# An antibody Fv against a YlxR family protein

The surface covered on this YlxR family protein from Mycoplasmatota comprised a short loop, the helix leading out of it, and one face of the C-terminal helix. It mixed hydrophobic side chains with lysines, glutamates and accessible backbone. The starting antibody Fv reached it mostly through CDR-H1 and CDR-H3.

Target sequence: MKNEINYTRKCIATNQIVPINQLVRFDFVRSTNTVTLDLQKDKKGRGAYFIPATKNWELICKSRALNRTFKANISKETYEELFKQLQEVLHEQEK

Starting design: VH: QVQLQESGPGLVKPSETLSLTCTVSGFLFDINYWSWIRQPPGKGLEWIGYISPSGKTKFHSPLKSRVTISVDTSKNQFSLKLSSVTAADTAVYYCAKLFVILINPNLVVFLLDYWGQGTLVTVSS VL: DIQMTQSPSSLSASVGDRVTITCRASENINGRLAWYQQKQGKAPKLLLYAVSYLEDGVPSRFSGSGSGTDYTLTISSLQPEDFATYFCQHASSSSNTFGQGTKLEIK

Here is the predicted structure of the unmutated complex.
């Protein structure tokens, strides 16, 4: 496949449907009840996506969007760890 | 309802420290970046600095030696201190929220999406 | 810190006109740029970011372009509410410096 831009997904924060290259993927594994950032978009769990902006992360936290999307109890500690990983992604582009 | 509101003395004497507080409502305080900007009367905007969710600060280079930005999470407040003020520090001071977005893997932008109303601080004897 | 230089400093125009404001950075900023609108006596409002992305609620008559060191803001058909001062900004983690502003006045 030459171009990944050919498909779209819904941002769980804003409900906008945008090309996949504008999105970050969450990976959910029900057997372990774990959510991780899937930066390479190659993990095999259930996916959810958002436009990677701090205001969209705020919407996710306020609405507990991961809990609703995955129909699972996602802990406060999991949200905190995901935010830490999101901040690392945002700061890696500091130049 | 979302609000950023500046507070502090409107008059500061030369050589003293300018001290302002911004009270925030409607946002999750711990996950946002907080910024100060000023505008001398009739002039343009001058960025002062910001503080990250992890507590890291970044300041406009000419002001860096005189500026402190701090947070009080229990009160949903962040503050500006600017030491050794002169008449050149007379300005409207704004607090603001930074919005950070990854546009693509090589492009992150830092944007001021909510601003307070601003408060005039005059430096005068 | 990166210096941002706007041109022109002021501009007179009529409702319906097409207006273009330019912003030059002192070095390549790779699209790390935002535009703000400030009406008299009010705080600035974010209009565009990353060259051409419109903030929510901003009318489509506003557009942006440019690359490297040179960027433009265009208003395709000026409305009465568009008379204001416009600022570009280096929108980076390293600095958030503003241009000096362009005052857009009614003719």
């Amino acid at each position: 496949m030459k171009n990944e831009i050919n498909y779209t997904r819904k941002c769980i924060a804003t409900n906008q449907i945008v090309p996949i290259n504008q999105l970050v993927r969450f990976d959910f594994v029900r057997s372990t009840n774990t959510v991780t950032l899937d930066l390479q978009k190659d993990k095999k769990g259930r996916g959810a996506y958002f436009i990677p902006a701090t205001k969209n992360w705020e919407l996710i936290c306020k609405s507990r969007a991961l809990n609703r999307t995955f129909k699972a109890n996602i802990s406060k500690e999991t949200y905190e760890e995901l935010f830490k990983q999101l901040q690392e992604v945002l700061h890696e582009q500091e130049k | 309802q979302v609000q950023l509101q500046e507070s502090g003395p409107g008059l500061v004497k030369p050589s003293e420290t300018l001290s302002l507080t911004c009270t925030v409502s409607g946002f999750l305080f711990d996950i946002n970046y907080w910024s100060w900007i000023r505008q001398p009367p009739g002039k343009g905007l001058e960025w002062i600095g910001y503080i990250s969710p992890s507590g890291k600060t970044k300041f406009h280079s000419p002001l860096k030696s005189r500026v402190t930005i701090s947070v009080d999470t229990s009160k949903n407040q962040f503050s500006l201190k600017l030491s050794s003020v002169t008449a050149a520090d007379t300005a409207v001071y704004y607090c603001a929220k930074l919005f950070v977005i990854l546009i693509n893997p090589n492009l992150v932008v830092f944007l001021l999406d909510y601003w307070g109303q601003g408060t005039l601080v005059t430096v005068s004897s | 810190d990166i210096q941002m230089t706007q041109s022109p400093s002021s501009l007179s125009a009529s409702v319906g006109d097409r207006v273009t404001i330019t912003c030059r950075a002192s070095e390549n900023i790779n699209g790390r740029l935002a535009w703000y609108q400030q009406k008299q006596g009010k705080a600035p409002k974010l209009l565009l970011y990353a060259v051409s992305y419109l903030e929510d609620g901003v009318p489509s008559r506003f557009s942006g372009s440019g690359s490297g060191t040179d960027y433009t803001l265009t208003i395709s058909s000026l409305q009465p509410e568009d008379f204001a001062t416009y600022f570009c900004q280096h929108a980076s983690s390293s600095s958030n410096t503003f241009g000096q502003g362009t005052k857009l006045e009614i003719k």

Every structure and every statement about binding here came from computation, not from experiment. Residues are numbered sequentially along each chain, without an antibody numbering scheme. Each mutant was built on, and compared with, the working design, meaning the best one up to that point.

## CDR-H1 and the edges of the site

The first mutant combined heavy-chain F27->I and K97->Y, and the result was a large predicted loss. F27 had rested against the target's E58, while K97, at the base of CDR-H3, only grazed the target's K55. The mutant could not be placed reliably on the target, so its contacts offered no explanation. Both swaps were dropped.

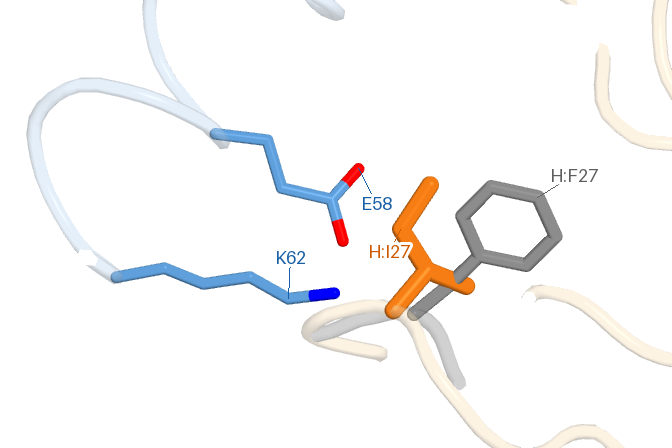
Heavy-chain F27->I, overlaid on the earlier pose near target E58 and K62, with the old side chain gray, the new one orange and target residues blue. Only one of the repeated predictions is pictured each time, with dashes for its possible hydrogen bonds; the text follows the consensus of the predictions, so the two can differ.

Light-chain D56->Q left predicted affinity essentially unchanged. Neither side chain at this CDR-L2 position made lasting contact with the target, which probably explains why the charge mattered so little. D56 stayed.

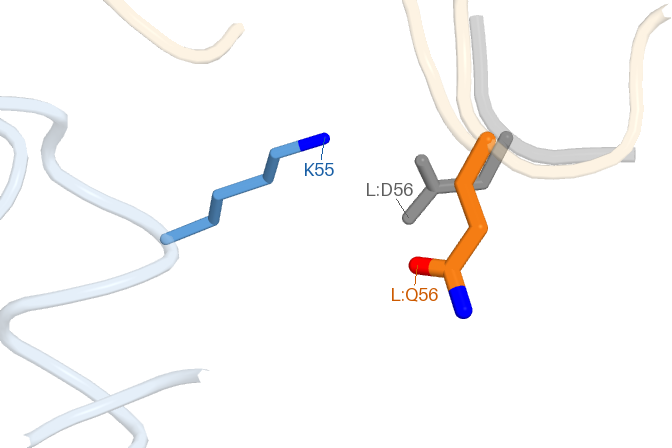
Light-chain D56->Q, shown with target K55.

With heavy-chain N32->Y and P53->L, the modelled interface deteriorated sharply. N32 had hydrogen-bonded to the target's E58, and P53, in CDR-H2, had leaned on the target's F83. Larger side chains may have crowded these spots, but the mutant's pose was too uncertain to tell, and it was discarded.

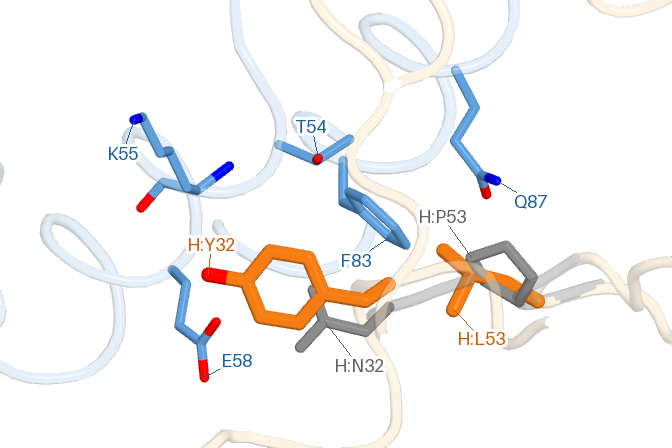
Heavy-chain N32->Y and P53->L, overlaid on the earlier pose with target T54, K55, E58, F83 and Q87.

Heavy-chain G26->Y, Y33->S and S54->G together were expected to hurt badly. The backbone of G26 had hydrogen-bonded to the target's K62, Y33 had both touched and hydrogen-bonded to the target's H91, and S54 had no regular partner. Losing the tyrosine ring or the glycine's backbone freedom could have been costly, though again no trustworthy pose emerged. The starting sequence remained the working design.

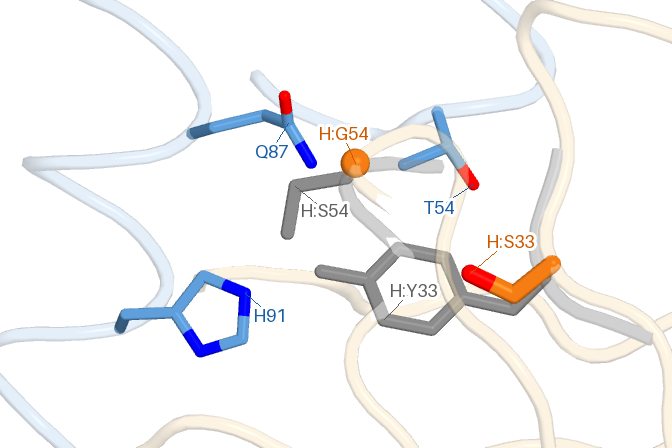
Heavy-chain Y33->S and S54->G, overlaid on the earlier pose with target T54, Q87 and H91.

## CDR-H3 and the target's helices

Heavy-chain F99->D, on its own, gave a large predicted gain. The phenylalanine had lain against the target's A53 and K55. The aspartate hydrogen-bonded to the backbone of T54 and K55 and to the T54 side chain, stayed against K55, and formed a salt bridge with it. These target residues begin a helix, where backbone NH groups lack their usual partners. A short hydrogen-bond acceptor can cap them, which an aromatic ring cannot, and that is the likely source of the gain. D99 entered the working design.

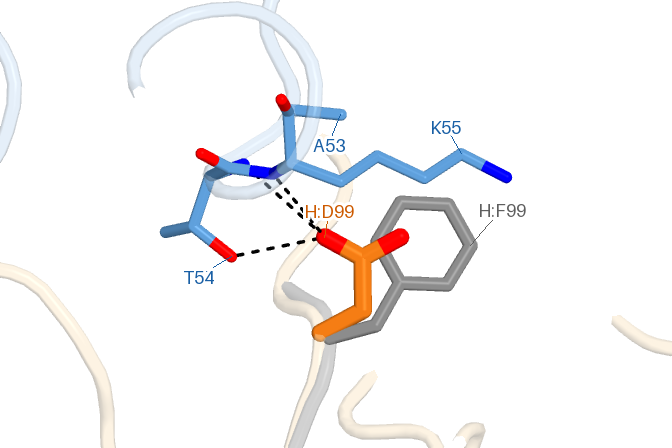
Heavy-chain F99->D beside target A53, T54 and K55.

Predicted affinity increased with heavy-chain V100->I, P105->L and F110->Y. I100 kept the valine's backbone hydrogen bonds to the target's T54 and its contacts with T54 and L90. P105 and F110 had no stable contacts in the working design, whereas L105 reached the target's N21, Q22, L23 and P52, and Y110 lay against the target's E94 and hydrogen-bonded to it. The leucine's reach and the tyrosine's hydroxyl were plausible contributors, though this mutant could not separate them.

Nearby, heavy-chain L102 picked up the target's Q93, and heavy-chain V108 and light-chain S93 picked up E94. Heavy-chain Y33 stopped resting on the target's Q87, and the D99 salt bridge disappeared. All three swaps were carried forward.

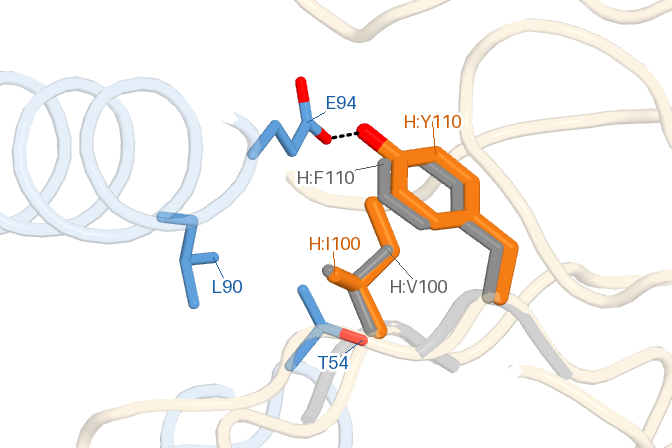
Heavy-chain V100->I and F110->Y with target T54, L90 and E94.

## The rim of the interface and CDR-H2

Heavy-chain F27->L made no appreciable difference to the prediction. Leucine rested on the target's E58 just as phenylalanine had, so an aromatic ring seemed unnecessary. This cast some suspicion on K97->Y in the first mutant, although branched isoleucine need not behave like leucine. F27 was retained.

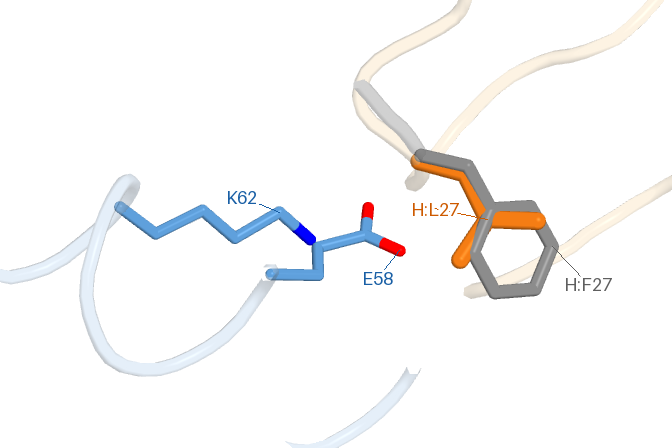
Heavy-chain F27->L near target E58 and K62.

The modelled interface also held level with heavy-chain N106->L. Both residues merely brushed the target's Q93, so the added hydrophobic surface apparently had little to bury itself against. The swap was not kept.

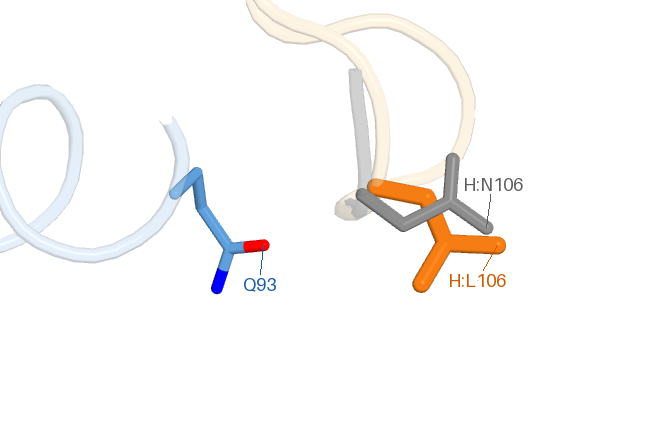
Heavy-chain N106->L next to target Q93.

Heavy-chain S54->F with L98->I was expected to help. The serine had made no consistent contact, but phenylalanine lay across the target's F83, K84 and Q87 on the C-terminal helix. An aromatic neighbour and the aliphatic stems of lysine and glutamine make a good bed for a ring. Position 98 only gave up a glancing touch with the target's T54, so F54 was the likelier cause, though it was never tested alone. Both swaps joined the working design.

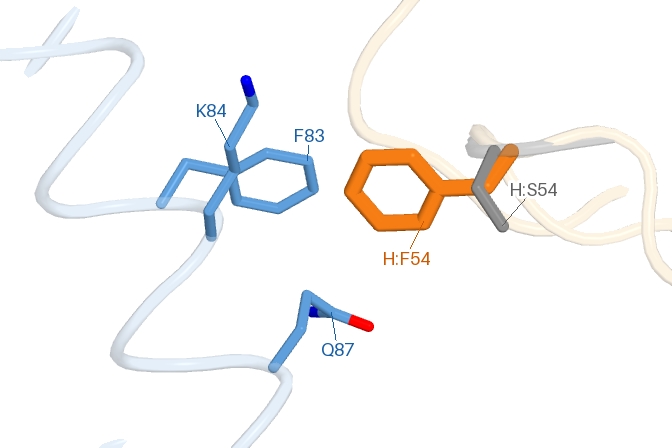
Heavy-chain S54->F with target F83, K84 and Q87.

## Around the target's P52 loop and the helices beside it

Heavy-chain D99->N was predicted to be about neutral. Asparagine preserved the hydrogen bonds to the backbone of the target's T54 and K55, along with the contact against K55. This suggested that accepting hydrogen bonds at the start of the helix mattered more than carrying a negative charge. D99 stayed in place.

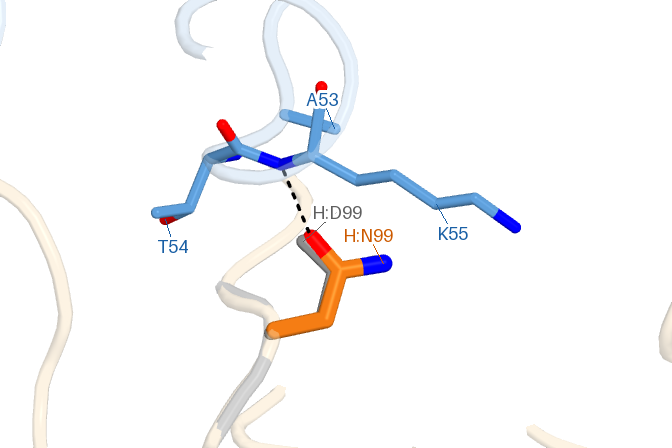
Heavy-chain D99->N beside target A53, T54 and K55.

A predicted loss followed heavy-chain I31->L and L102->K. Position 31 kept the target's F83 but traded E58 for C61. K102 retained the backbone pairing and contact with the target's P52 and added a hydrogen bond to the V89 backbone, yet lost the leucine's packing against L90 and Q93. Heavy-chain L105 also came away from the target's N21, Q22 and L23. Heavy-chain D99 and I100 gained contacts with the target's T54, but these apparently did not make up for the lost packing. Neither swap was adopted.

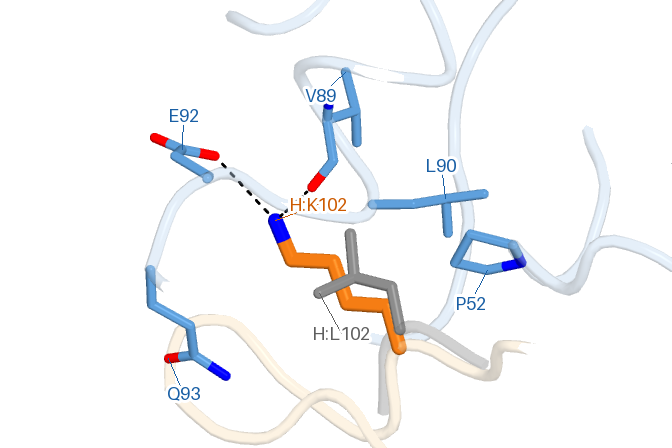
Heavy-chain L102->K among target P52, V89, L90, E92 and Q93.

Heavy-chain I101->L and L102->A decreased predicted affinity. L101 touched the target's A53 as isoleucine had. A102 held on to P52, backbone bond included, but was too short to reach L90 and Q93. Heavy-chain L105 again lost the target's N21 and Q22, and V108 lost Q93. The smaller residue at 102 seemed the more probable culprit, and the working design stood.

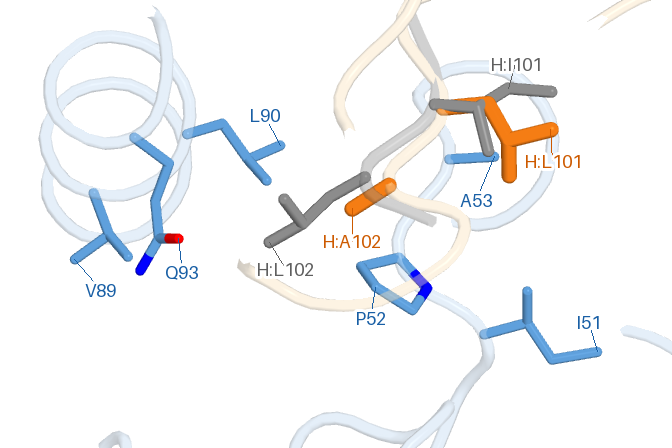
Heavy-chain I101->L and L102->A with target I51, P52, A53, V89, L90 and Q93.

The pair of heavy-chain L28->T and Y110->E was expected to hurt. T28 kept the backbone bond and contact with the target's E58 and added a side-chain hydrogen bond, but no longer reached K62. E110 lost the tyrosine's hold on the target's E94 and only skimmed H91. Placing one carboxylate near another may have been unfavorable, although either swap could have contributed. Both were set aside.

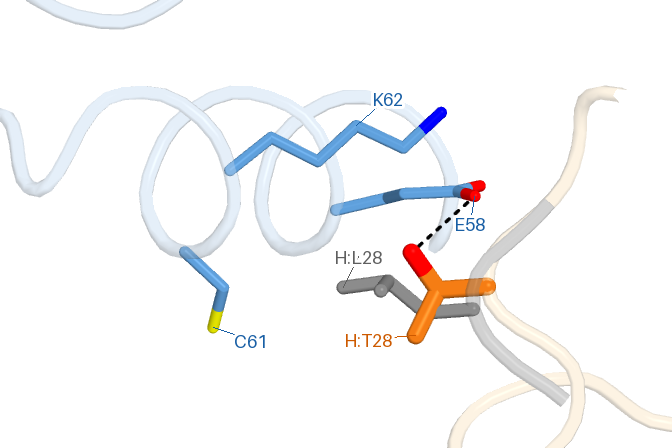
Heavy-chain L28->T near target E58, C61 and K62.

Reverting heavy-chain I100->V brought neither a predicted gain nor a loss. The backbone bonds to the target's T54 and the contact with L90 survived, and heavy-chain I31 picked up the target's W57. The extra carbon of isoleucine therefore probably added little to the earlier triple swap. I100 remained.

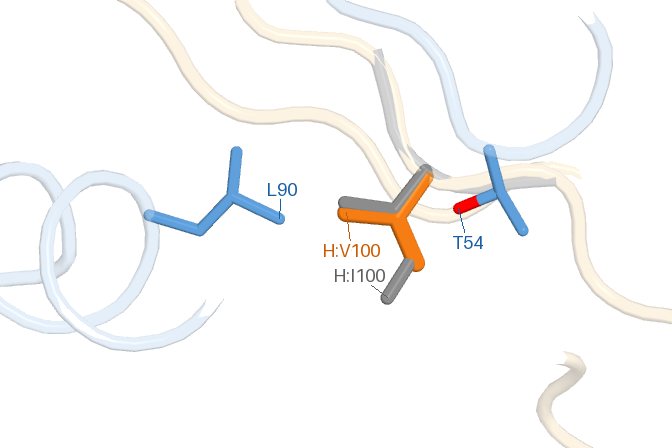
Heavy-chain I100->V with target T54 and L90.

The modelled interface deteriorated with heavy-chain Y33->H and L102->H. Y33 had by now been hydrogen-bonding to the target's Q87, whereas H33 bonded to and rested on E94. H102 kept the target's P52 and L90 and added a bond to the L90 backbone, but lost Q93. Heavy-chain I100 shifted from the target's L90 to H91, and L105 once more let go of N21 and Q22.

The mutant was not kept. Every replacement of L102 had coincided with a loosening at L105, hinting that this leucine positions the tip of CDR-H3, though each came with a second swap.

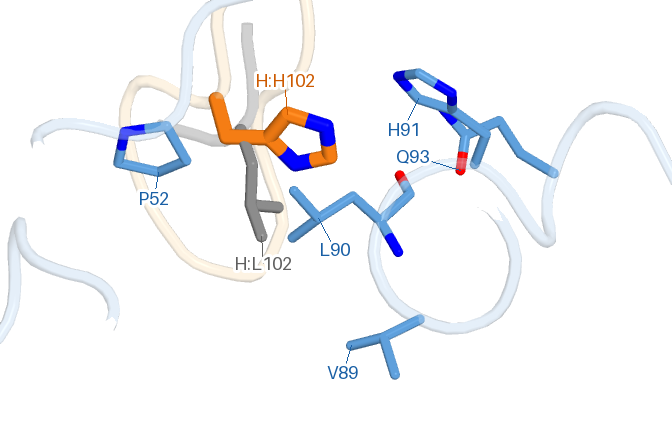
Heavy-chain L102->H among target P52, V89, L90, H91 and Q93.

Heavy-chain L105->P and Y110->F, together with light-chain N96->S, produced a predicted loss. Proline abandoned the target's N21, Q22 and L23 and only grazed Q93. Without the hydroxyl, F110 lost the hydrogen bond to the target's E94 and scarcely reached it. Light-chain position 96 had no lasting contact either way. A new salt bridge from light-chain R32 to E94, and added contacts from heavy-chain D99 and I100 to T54, did not compensate. The result supported L105 and Y110 as a pair without apportioning credit, and both stayed.

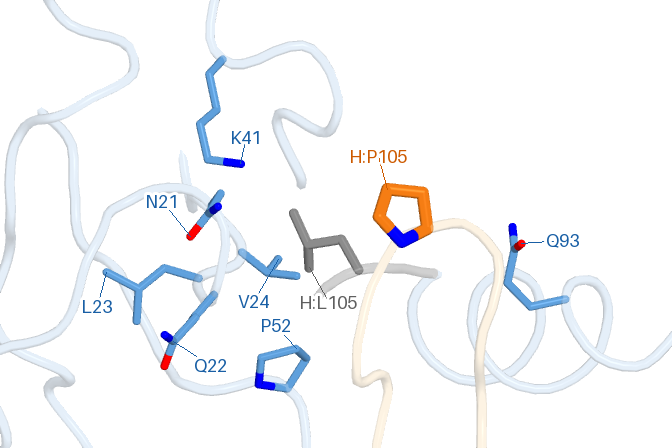
Heavy-chain L105->P with target N21, Q22, L23, V24, K41, P52 and Q93.

## The whole interface

The best design overall carried heavy-chain S54->F, L98->I, F99->D, V100->I, P105->L and F110->Y, with the light chain unchanged. Its interface was modelled with confidence and represented a large predicted gain over the start.

Final design: VH: QVQLQESGPGLVKPSETLSLTCTVSGFLFDINYWSWIRQPPGKGLEWIGYISPFGKTKFHSPLKSRVTISVDTSKNQFSLKLSSVTAADTAVYYCAKIDIILINLNLVVYLLDYWGQGTLVTVSS VL: DIQMTQSPSSLSASVGDRVTITCRASENINGRLAWYQQKQGKAPKLLLYAVSYLEDGVPSRFSGSGSGTDYTLTISSLQPEDFATYFCQHASSSSNTFGQGTKLEIK

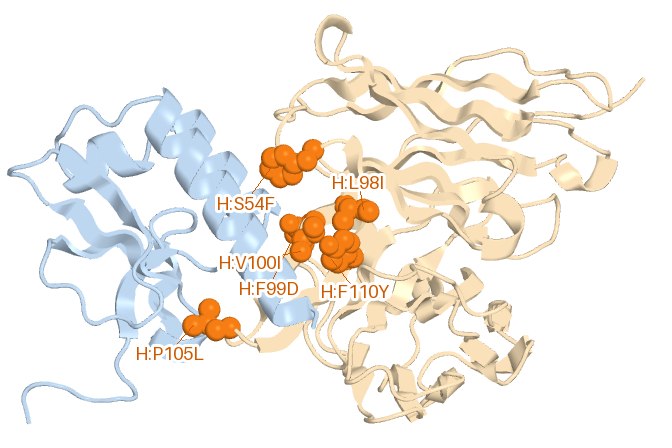
The final complex, with the target pale blue, the binder pale orange and side chains that differ from the start as orange spheres.

The predictions favored, most clearly, a short hydrogen-bond acceptor at heavy-chain 99 to cap the target helix at T54 and K55, with aspartate and asparagine serving about equally. Beside it, heavy-chain 100 and 102 paired their backbones with the target's T54 and P52. Valine or isoleucine suited 100, while leucine at 102 spanned the target's P52, L90 and Q93.

On evidence from combined swaps, the predictions also favored heavy-chain leucine at 105 against the target's N21 to L23, tyrosine at 110 to hydrogen-bond with E94, and phenylalanine at 54 over F83, K84 and Q87. CDR-H1 was best left with its contacts to the target's E58, K62, F83 and Q87 intact, although leucine could stand in at heavy-chain 27.

The changes to avoid, each seen only alongside other swaps, were a small, polar or charged residue at heavy-chain 102, proline at 105, loss of the tyrosine at 33 or 110, and added bulk at 26, 32, 53 or 97.